Side-chain substitutions in a minibinder against a Nocardioides Htaa domain

The starting design was a 64-residue minibinder modelled against an Htaa domain-containing protein from Nocardioides. Nothing was measured at the bench: every structure and outcome here is a computed prediction.

Target sequence: MTSTTETDRAGAPAHGLRWGIKASFIDYVRRMPGGQGTIADGAVPVGTAEVLFTLDPTPPVGTSPGTTRAWAFAGDVRFAGHGGMMFVRLALPRLEVAPGGSARLTIEDPHQRPDAPRIPLVDLTLVQHPSPEAAADGVELWASDDVRLTAEGVALFNDVYAAGEPFEPLTVVVPIGSGTV

Starting binder sequence: MKFIFKETATEEERQIIRESFDKLAGDEELESVYQTEEGIVFLYKDGTITLLYAEAILKGLIPQ

Computed backbone of the complex, before any changes:
């Protein structure tokens, strides 16, 4: 076995969605009795403040009309406290991008009810950043610093935040041309 | 299962943690328990990671 293929480039970035979610919510969990966070099922911690939801190579299906790029991610991130009275689950994020960069991140129903629709979590403006380094690594780099909680997402965070509340910025690293709808 | 403590943890701290989590010794799903500056990390055999935050530990482990 040799390393003379496309993987010859050292340090190729891991594919996925890297996100701090909401720092003030995590601080809230840190301070409640029994507060804890769990990372599982293809999500991994990045530093002390972020999670990488790894790219699911299976393309998403059933995308909204007008979607031009879409990606699905693996991972199950949970927060709990107060003996289970507070519980937040963010699993299997899916990102859909429309022309002009308007995008929406959805998650699996946190209670996994049969036939439950995916929940819109945040709306964002997603911008692809030109990067010769990313192109040499065979990836696209996308980012948003305008990530806002949806009305549907308010209840997911126990009504702590209003619709439109700014959430942490995020980055996406994916293979060139992936996710084309 | 094994407990892995911070190098700076005193024997008193180690004893408190062992006593607080002693019931976990029979949990076959749990691989390791690590003490870190951010709290107690539970590493499971399937790769699941749970962090019980340091401040939350004090509020949960000291009954009043």
């Amino acid at each position: 076995m040799t390393s003379t293929t496309e993987t010859d480039r050292a340090g190729a970035p891991a594919h996925g969605l890297r996100w701090g979610i909401k720092a003030s919510f995590i601080d809230y969990v840190r301070r409640m009795p029994g507060g804890q966070g769990t990372i599982a099922d293809g999500a991994v911690p990045v530093g002390t403040a972020e999670v990488l939801f790894t790219l699911d190579p299976t393309p998403p299906v059933g995308t909204s009309p007008g979607t031009t790029r879409a990606w699905a991610f693996a991972g199950d991130v949970r927060f709990a406290g107060h003996g289970g009275m507070m519980f937040v689950r963010l699993a299997l994020p899916r990102l859909e991008v429309a022309p002009g960069g308007s995008a929406r991140l959805t998650i699996e129903d946190p209670h996994q009810r049969p036939d439950a629709p995916r929940i819109p979590l945040v709306d964002l403006t997603l911008v692809q950043h030109p990067s010769p380094e990313a192109a040499a690594d065979g990836v696209e780099l996308w980012a948003s610093d305008d990530v806002r909680l949806t009305a549907e997402g308010v209840a997911l965070f126990n009504d702590v935040y209003a619709a439109g509340e700014p959430f942490e910025p995020l980055t996406v690293v994916v293979p060139i041309g992936s996710g084309t709808v | 299962m094994k407990f892995i403590f911070k190098e700076t943890a005193t024997e008193e701290e180690r004893q408190i943690i062992r006593e607080s989590f002693d019931k976990l010794a029979g949990d076959e799903e749990l691989e390791s328990v690590y003490q870190t500056e951010e709290g107690i990390v539970f590493l499971y055999k399937d790769g699941t990671i749970t962090l019980l935050y340091a401040e939350a530990i004090l509020k949960g482990l000291i009954p009043q």

The binder laid its fourth strand alongside a target strand, with backbone hydrogen bonds from binder Ile49, Leu51 and Tyr53 to target Ile39, Gly37 and Gly35, respectively. Binder Thr50 added a hydrogen bond to target Thr38. At one end of this pairing, binder Glu38 rested against target Thr48. At the other, binder Tyr53, Glu55, Ala56 and Lys59 met a target helix bearing Val29, Arg30 and Arg31.

Each mutant carried two binder substitutions and was compared with the reference, meaning the best design up to that point.

1. Ile49Leu with Glu55Ala gave a large predicted loss. In the reference, Ile49 on the pairing strand touched target Pro45, and the loop residue Glu55 lay against target Arg31. Leucine moves the side-chain branch, while alanine removes a negative charge beside an arginine. The mutant could not be placed reliably on the target, so neither effect could be examined.

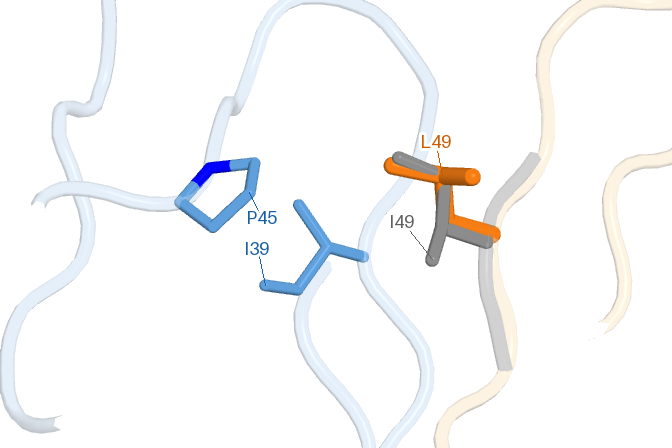
Binder Ile49Leu with target Ile39 and Pro45; in close-ups the old side chain is gray, the new one orange and the target's residues blue. Dashes in these pictures mark polar contacts in a single prediction; the text counts only contacts that most of the models share.

2. Leu51Gln with Tyr53Phe was predicted to be strongly deleterious. Leu51 had paired with target Gly37, and Tyr53, just past the strand, had covered target Val29, Arg30, Gly35 and Gln36. No dependable complex emerged. A polar glutamine may suit the strand poorly, but the missing tyrosine hydroxyl could not be excluded as a cause.

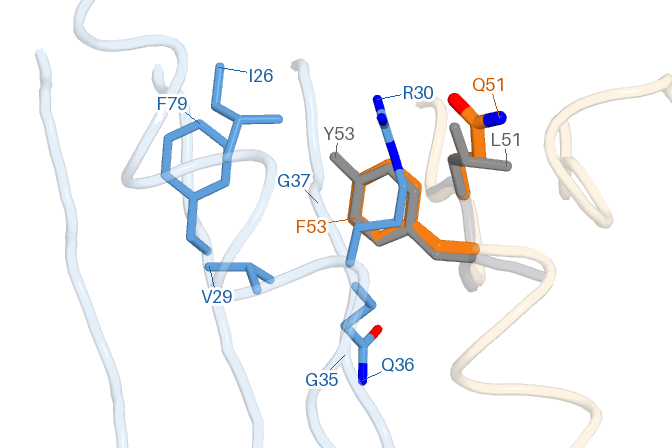
Binder Leu51Gln and Tyr53Phe with target Val29, Arg30 and Gly35 to Gly37.

3. The mutant carrying Thr50Trp and Tyr53Trp scored far below the reference. Its position on the target was uncertain. Tryptophan at strand position 50 replaced the small hydroxyl-bearing side chain beside target Thr38, and at 53 it enlarged a ring already close to the target helix. Either could plausibly have crowded the paired backbones.

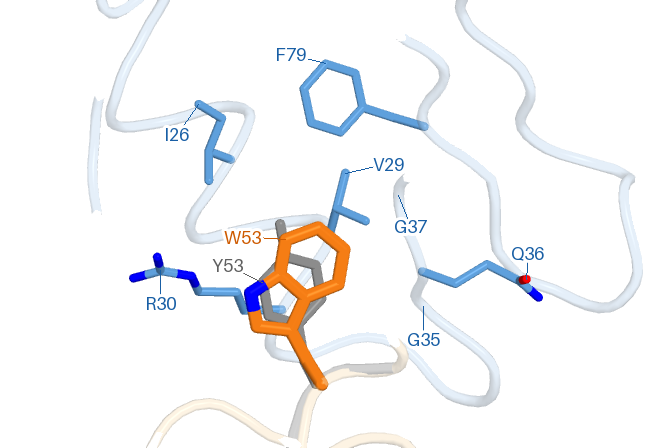
Binder Tyr53Trp with target Val29, Arg30, Gly35 and Gln36.

4. Glu38Asp with Glu55Phe was predicted to bind much worse. Both sites lay in loops, facing target Thr48 and Arg31, respectively. Aspartate keeps the charge but shortens its reach, whereas phenylalanine abolishes it. With no reliable docking to inspect, the loss could not be assigned to either.

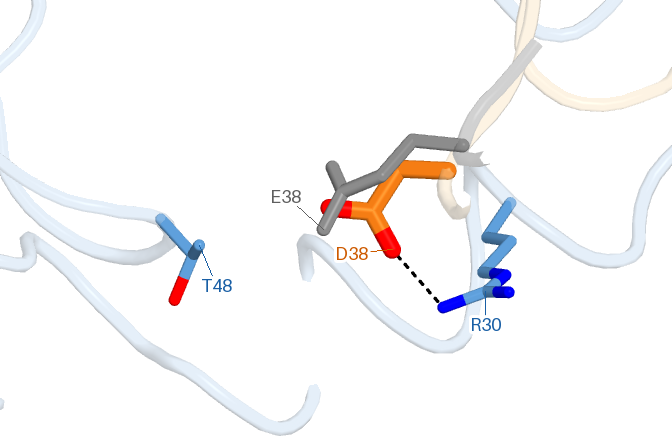
Binder Glu38Asp with target Arg30 and Thr48.

5. Glu29Asn with Leu51Ile produced a predicted gain. Binder loop position 29 had no lasting target contact before or after. Ile51 kept the backbone bond to target Gly37 and now also packed against it. Elsewhere, binder Leu61 reached target Pro33 and Gly34, while binder Thr50 lost touch with target Gln36. Isoleucine branches at its beta carbon and favors strands, which may have steadied the pairing, although Asn29 could have contributed indirectly. This mutant became the reference.

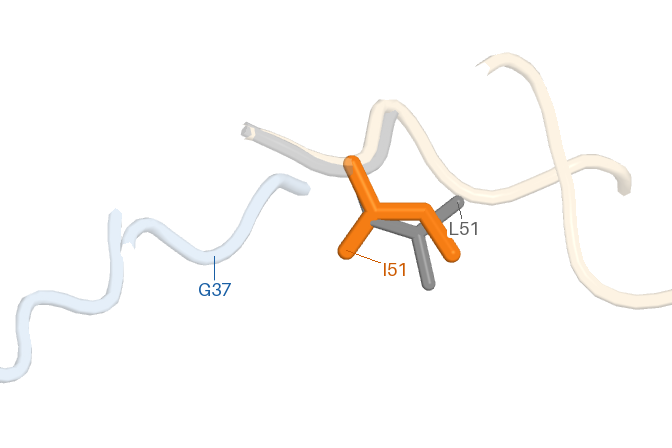
Binder Leu51Ile with target Gly37.

6. A large predicted loss followed Glu38Asp with Glu55Arg. In the new reference, binder Glu38 formed a salt bridge with target Arg30 as well as touching target Thr48. Aspartate may have been too short for this, and Arg55 put a positive charge where glutamate had met target Arg31. Both explanations remained conjecture, since the model found no convincing arrangement.

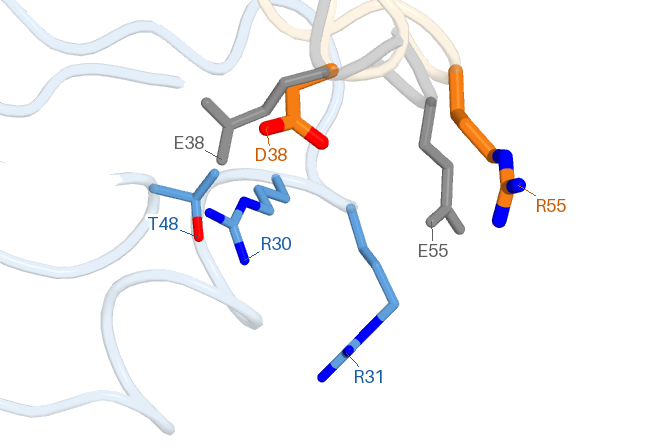
Binder Glu38Asp and Glu55Arg with target Arg30, Arg31 and Thr48.

7. Ile49Leu with Leu52Phe was predicted to be neutral. On the pairing strand, Leu49 kept its backbone bond to target Ile39 but no longer touched target Pro45. Phe52 lay against target Gln36, which leucine had only grazed, and binder Leu61 lost target Gly34. These changes may have offset one another, and neither substitution was kept. Leu49 was tolerated here, which cast suspicion on Glu55Ala in mutant 1.

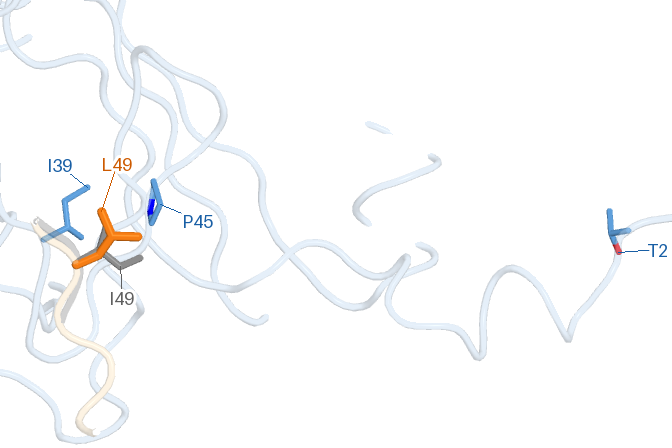
Binder Ile49Leu with target Thr2, Ile39 and Pro45.

8. Tyr53Phe with Leu61Asp scored about level with the reference, which was retained. Phe53 reproduced the tyrosine's contacts, including the backbone bond to target Gly35, and Asp61 on the fifth strand still touched target Pro33 and Gly34. The ring at 53 thus seemed to matter more than its hydroxyl, making Leu51Gln the likelier culprit in mutant 2.

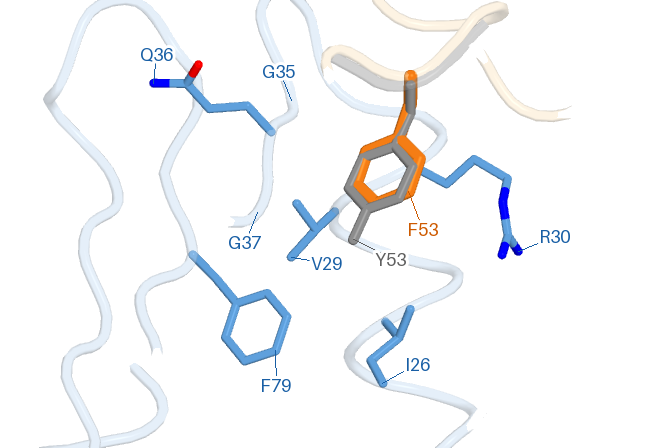
Binder Tyr53Phe with target Val29, Arg30, Gly35 and Gln36.

9. Glu38Leu with Ile49Val was predicted to be highly deleterious. Leucine could not replace the loop glutamate's salt bridge to target Arg30, and valine offered less side chain toward target Pro45. No trustworthy complex was obtained. That had now happened whenever binder Glu38 was replaced, though always alongside another substitution.

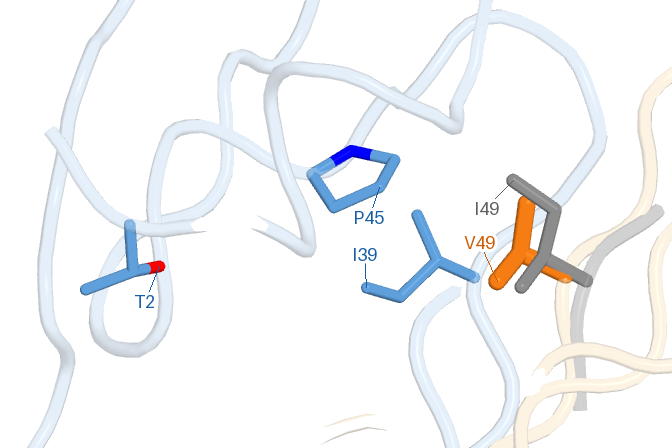
Binder Ile49Val with target Thr2, Ile39 and Pro45.

10. Ile49Val with Glu55Arg scored below the reference. Val49 preserved the contacts with target Ile39 and Pro45, but Arg55 left target Arg31 and only brushed target Arg30. Nearby, binder Ala56 lost target Gly34 and Gly35, and binder Lys59 lost its hydrogen bond to the target Arg31 backbone. Because the disruption clustered around this loop, charge repulsion was a reasonable inference. Valine's intact contacts also pointed toward Glu38Leu as the main problem in mutant 9.

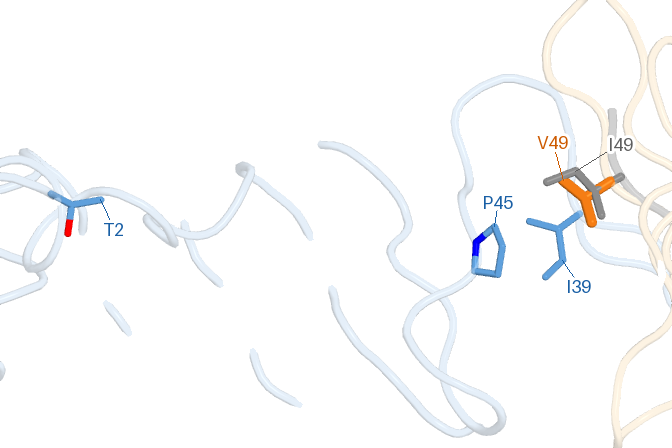
Binder Ile49Val with target Thr2, Ile39 and Pro45.

11. Leu52Phe with Ala56Asp gave a large predicted gain. Phe52 settled against target Gly34, which leucine had scarcely reached. In the loop, Ala56 had touched target Gly34 and Gly35 and made a backbone bond to target Arg30; Asp56 instead lay against target Arg31 and formed a salt bridge with it. The binder's first helix gained contacts too, with Glu13 and Ile16 on target Pro33 and Ile16 on target His82. Binder Glu55 and Lys59 released target Arg31, and binder Ile51 kept only its backbone bond to target Gly37.

The new charge pair was an attractive explanation, since Phe52 had brought no net gain in mutant 7, but the two substitutions may have cooperated. Both were carried into the new reference.

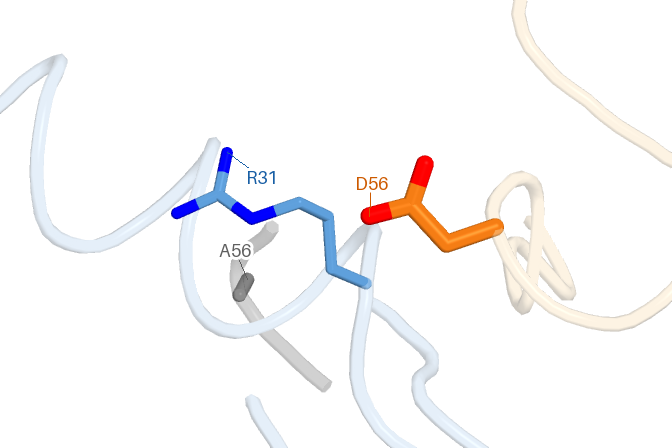
Binder Ala56Asp with target Arg31, the old binder laid onto the new pose.

12. Thr8Ser with Phe52Leu was predicted to bind far worse. Binder loop position 8 stayed clear of the target, while Leu52 only skimmed target Gly34 to Gln36. The contacts of binder Glu13 and Ile16 disappeared, although Asp56 was still present. Glycine leaves the target backbone exposed, and a broad ring may have covered it better while supporting the binder helix. An effect of Ser8 was not ruled out.

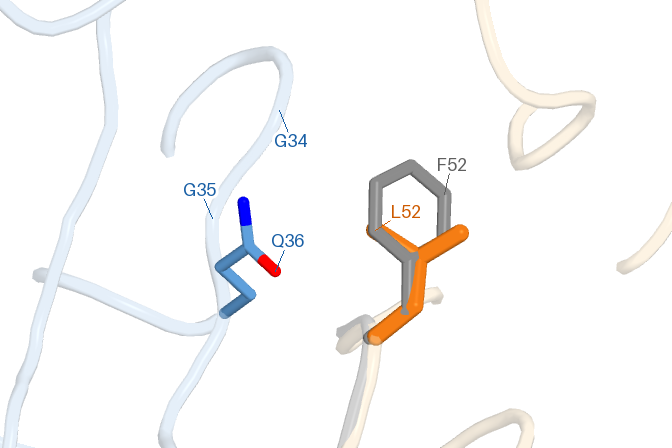
Binder Phe52Leu with target Gly34, Gly35 and Gln36.

13. With Ile17Gln and Leu24Glu, both in the first helix, the design scored well below the reference. Ile17 had packed against target Pro33, whereas Gln17 hydrogen-bonded to the target Gly34 backbone. Glu24 retained little of leucine's contact with target Gln36. Binder Phe52 slid from target Gly34 to Gln36, and binder Tyr53 lost target Val29 and Gly35. The added hydrogen bond apparently could not compensate for the lost hydrophobic packing.

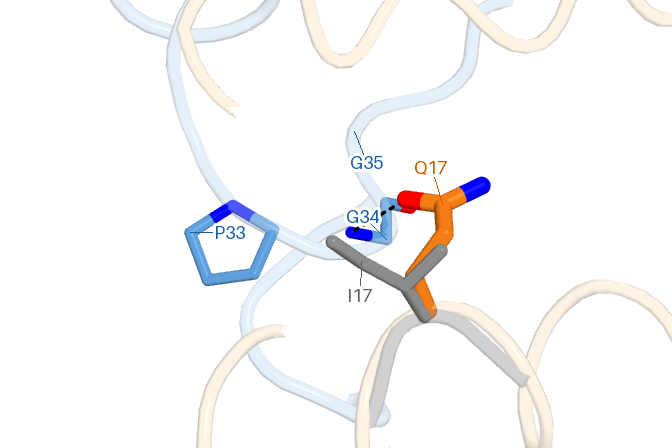
Binder Ile17Gln with target Pro33, Gly34 and Gly35.

14. Lys23Phe with Tyr44Phe brought a large predicted loss. Neither position, in the first helix and third strand respectively, had a persistent target contact before or after. Yet the binder shifted: its Glu13 and Ile16 left the target, its Phe52 gained target Gln36, and its Asp56 bonded to the target Gly34 backbone. Local contacts did not explain why it moved.

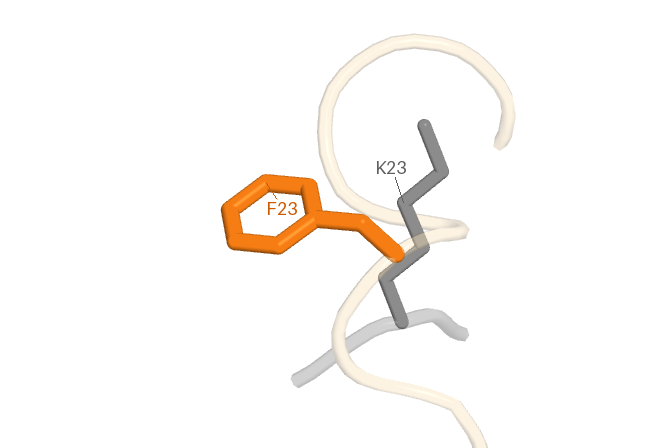
Binder Lys23Phe, with the old binder laid onto the new pose and no target residue near enough to draw.

15. Lys59Glu with Gly60Glu was predicted to make little difference. These fifth-strand positions did not engage the target in either design, although binder Ala54 and Glu55 lost backbone bonds to target Arg30. Negative charge away from the target arginines seemed to offer no net benefit, and the reference stood.

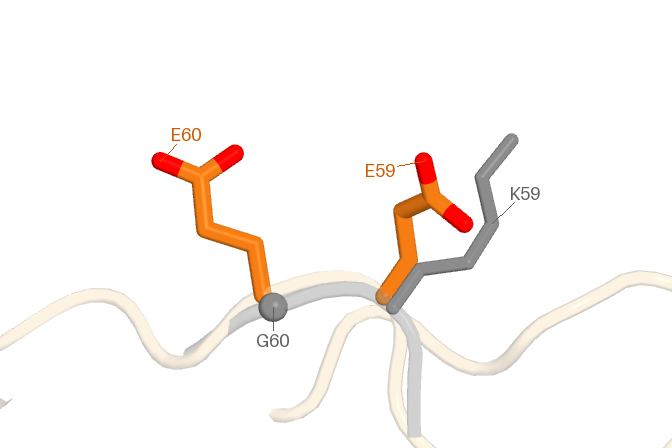
Binder Lys59Glu and Gly60Glu, with no target residue near enough to draw.

The best design was mutant 11, which combined Glu29Asn, Leu51Ile, Leu52Phe and Ala56Asp. It scored far above the start, and its interface was predicted with confidence.

Final binder sequence: MKFIFKETATEEERQIIRESFDKLAGDENLESVYQTEEGIVFLYKDGTITIFYAEDILKGLIPQ

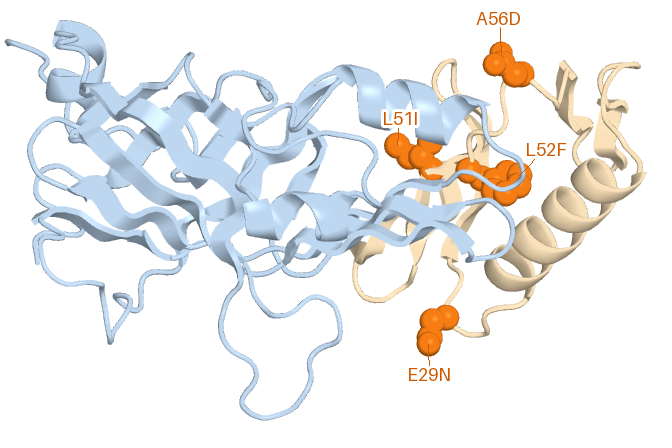
The final complex, with the target pale blue, the binder pale orange and side chains that differ from the start as orange spheres.

Overall, the predictions favored a binder that paired its backbone with target Gly35 to Ile39. Along that binder strand, they favored an aliphatic residue at 49, threonine at 50, isoleucine at 51 and phenylalanine at 52, followed by tyrosine or phenylalanine at 53. Near target Arg30 and Arg31 they favored acids, with glutamate kept at binder positions 38 and 55 and aspartate at 56. Hydrophobic binder residues at 16, 17 and 24 completed the interface against target Pro33, His82 and Gln36.

The changes to avoid, each inferred from paired substitutions, were positive charge at binder position 55, replacement of Glu38, tryptophan at 50 and 53, and polar side chains at 17, 24 and 51. Even substitutions away from the interface could displace the modelled binder.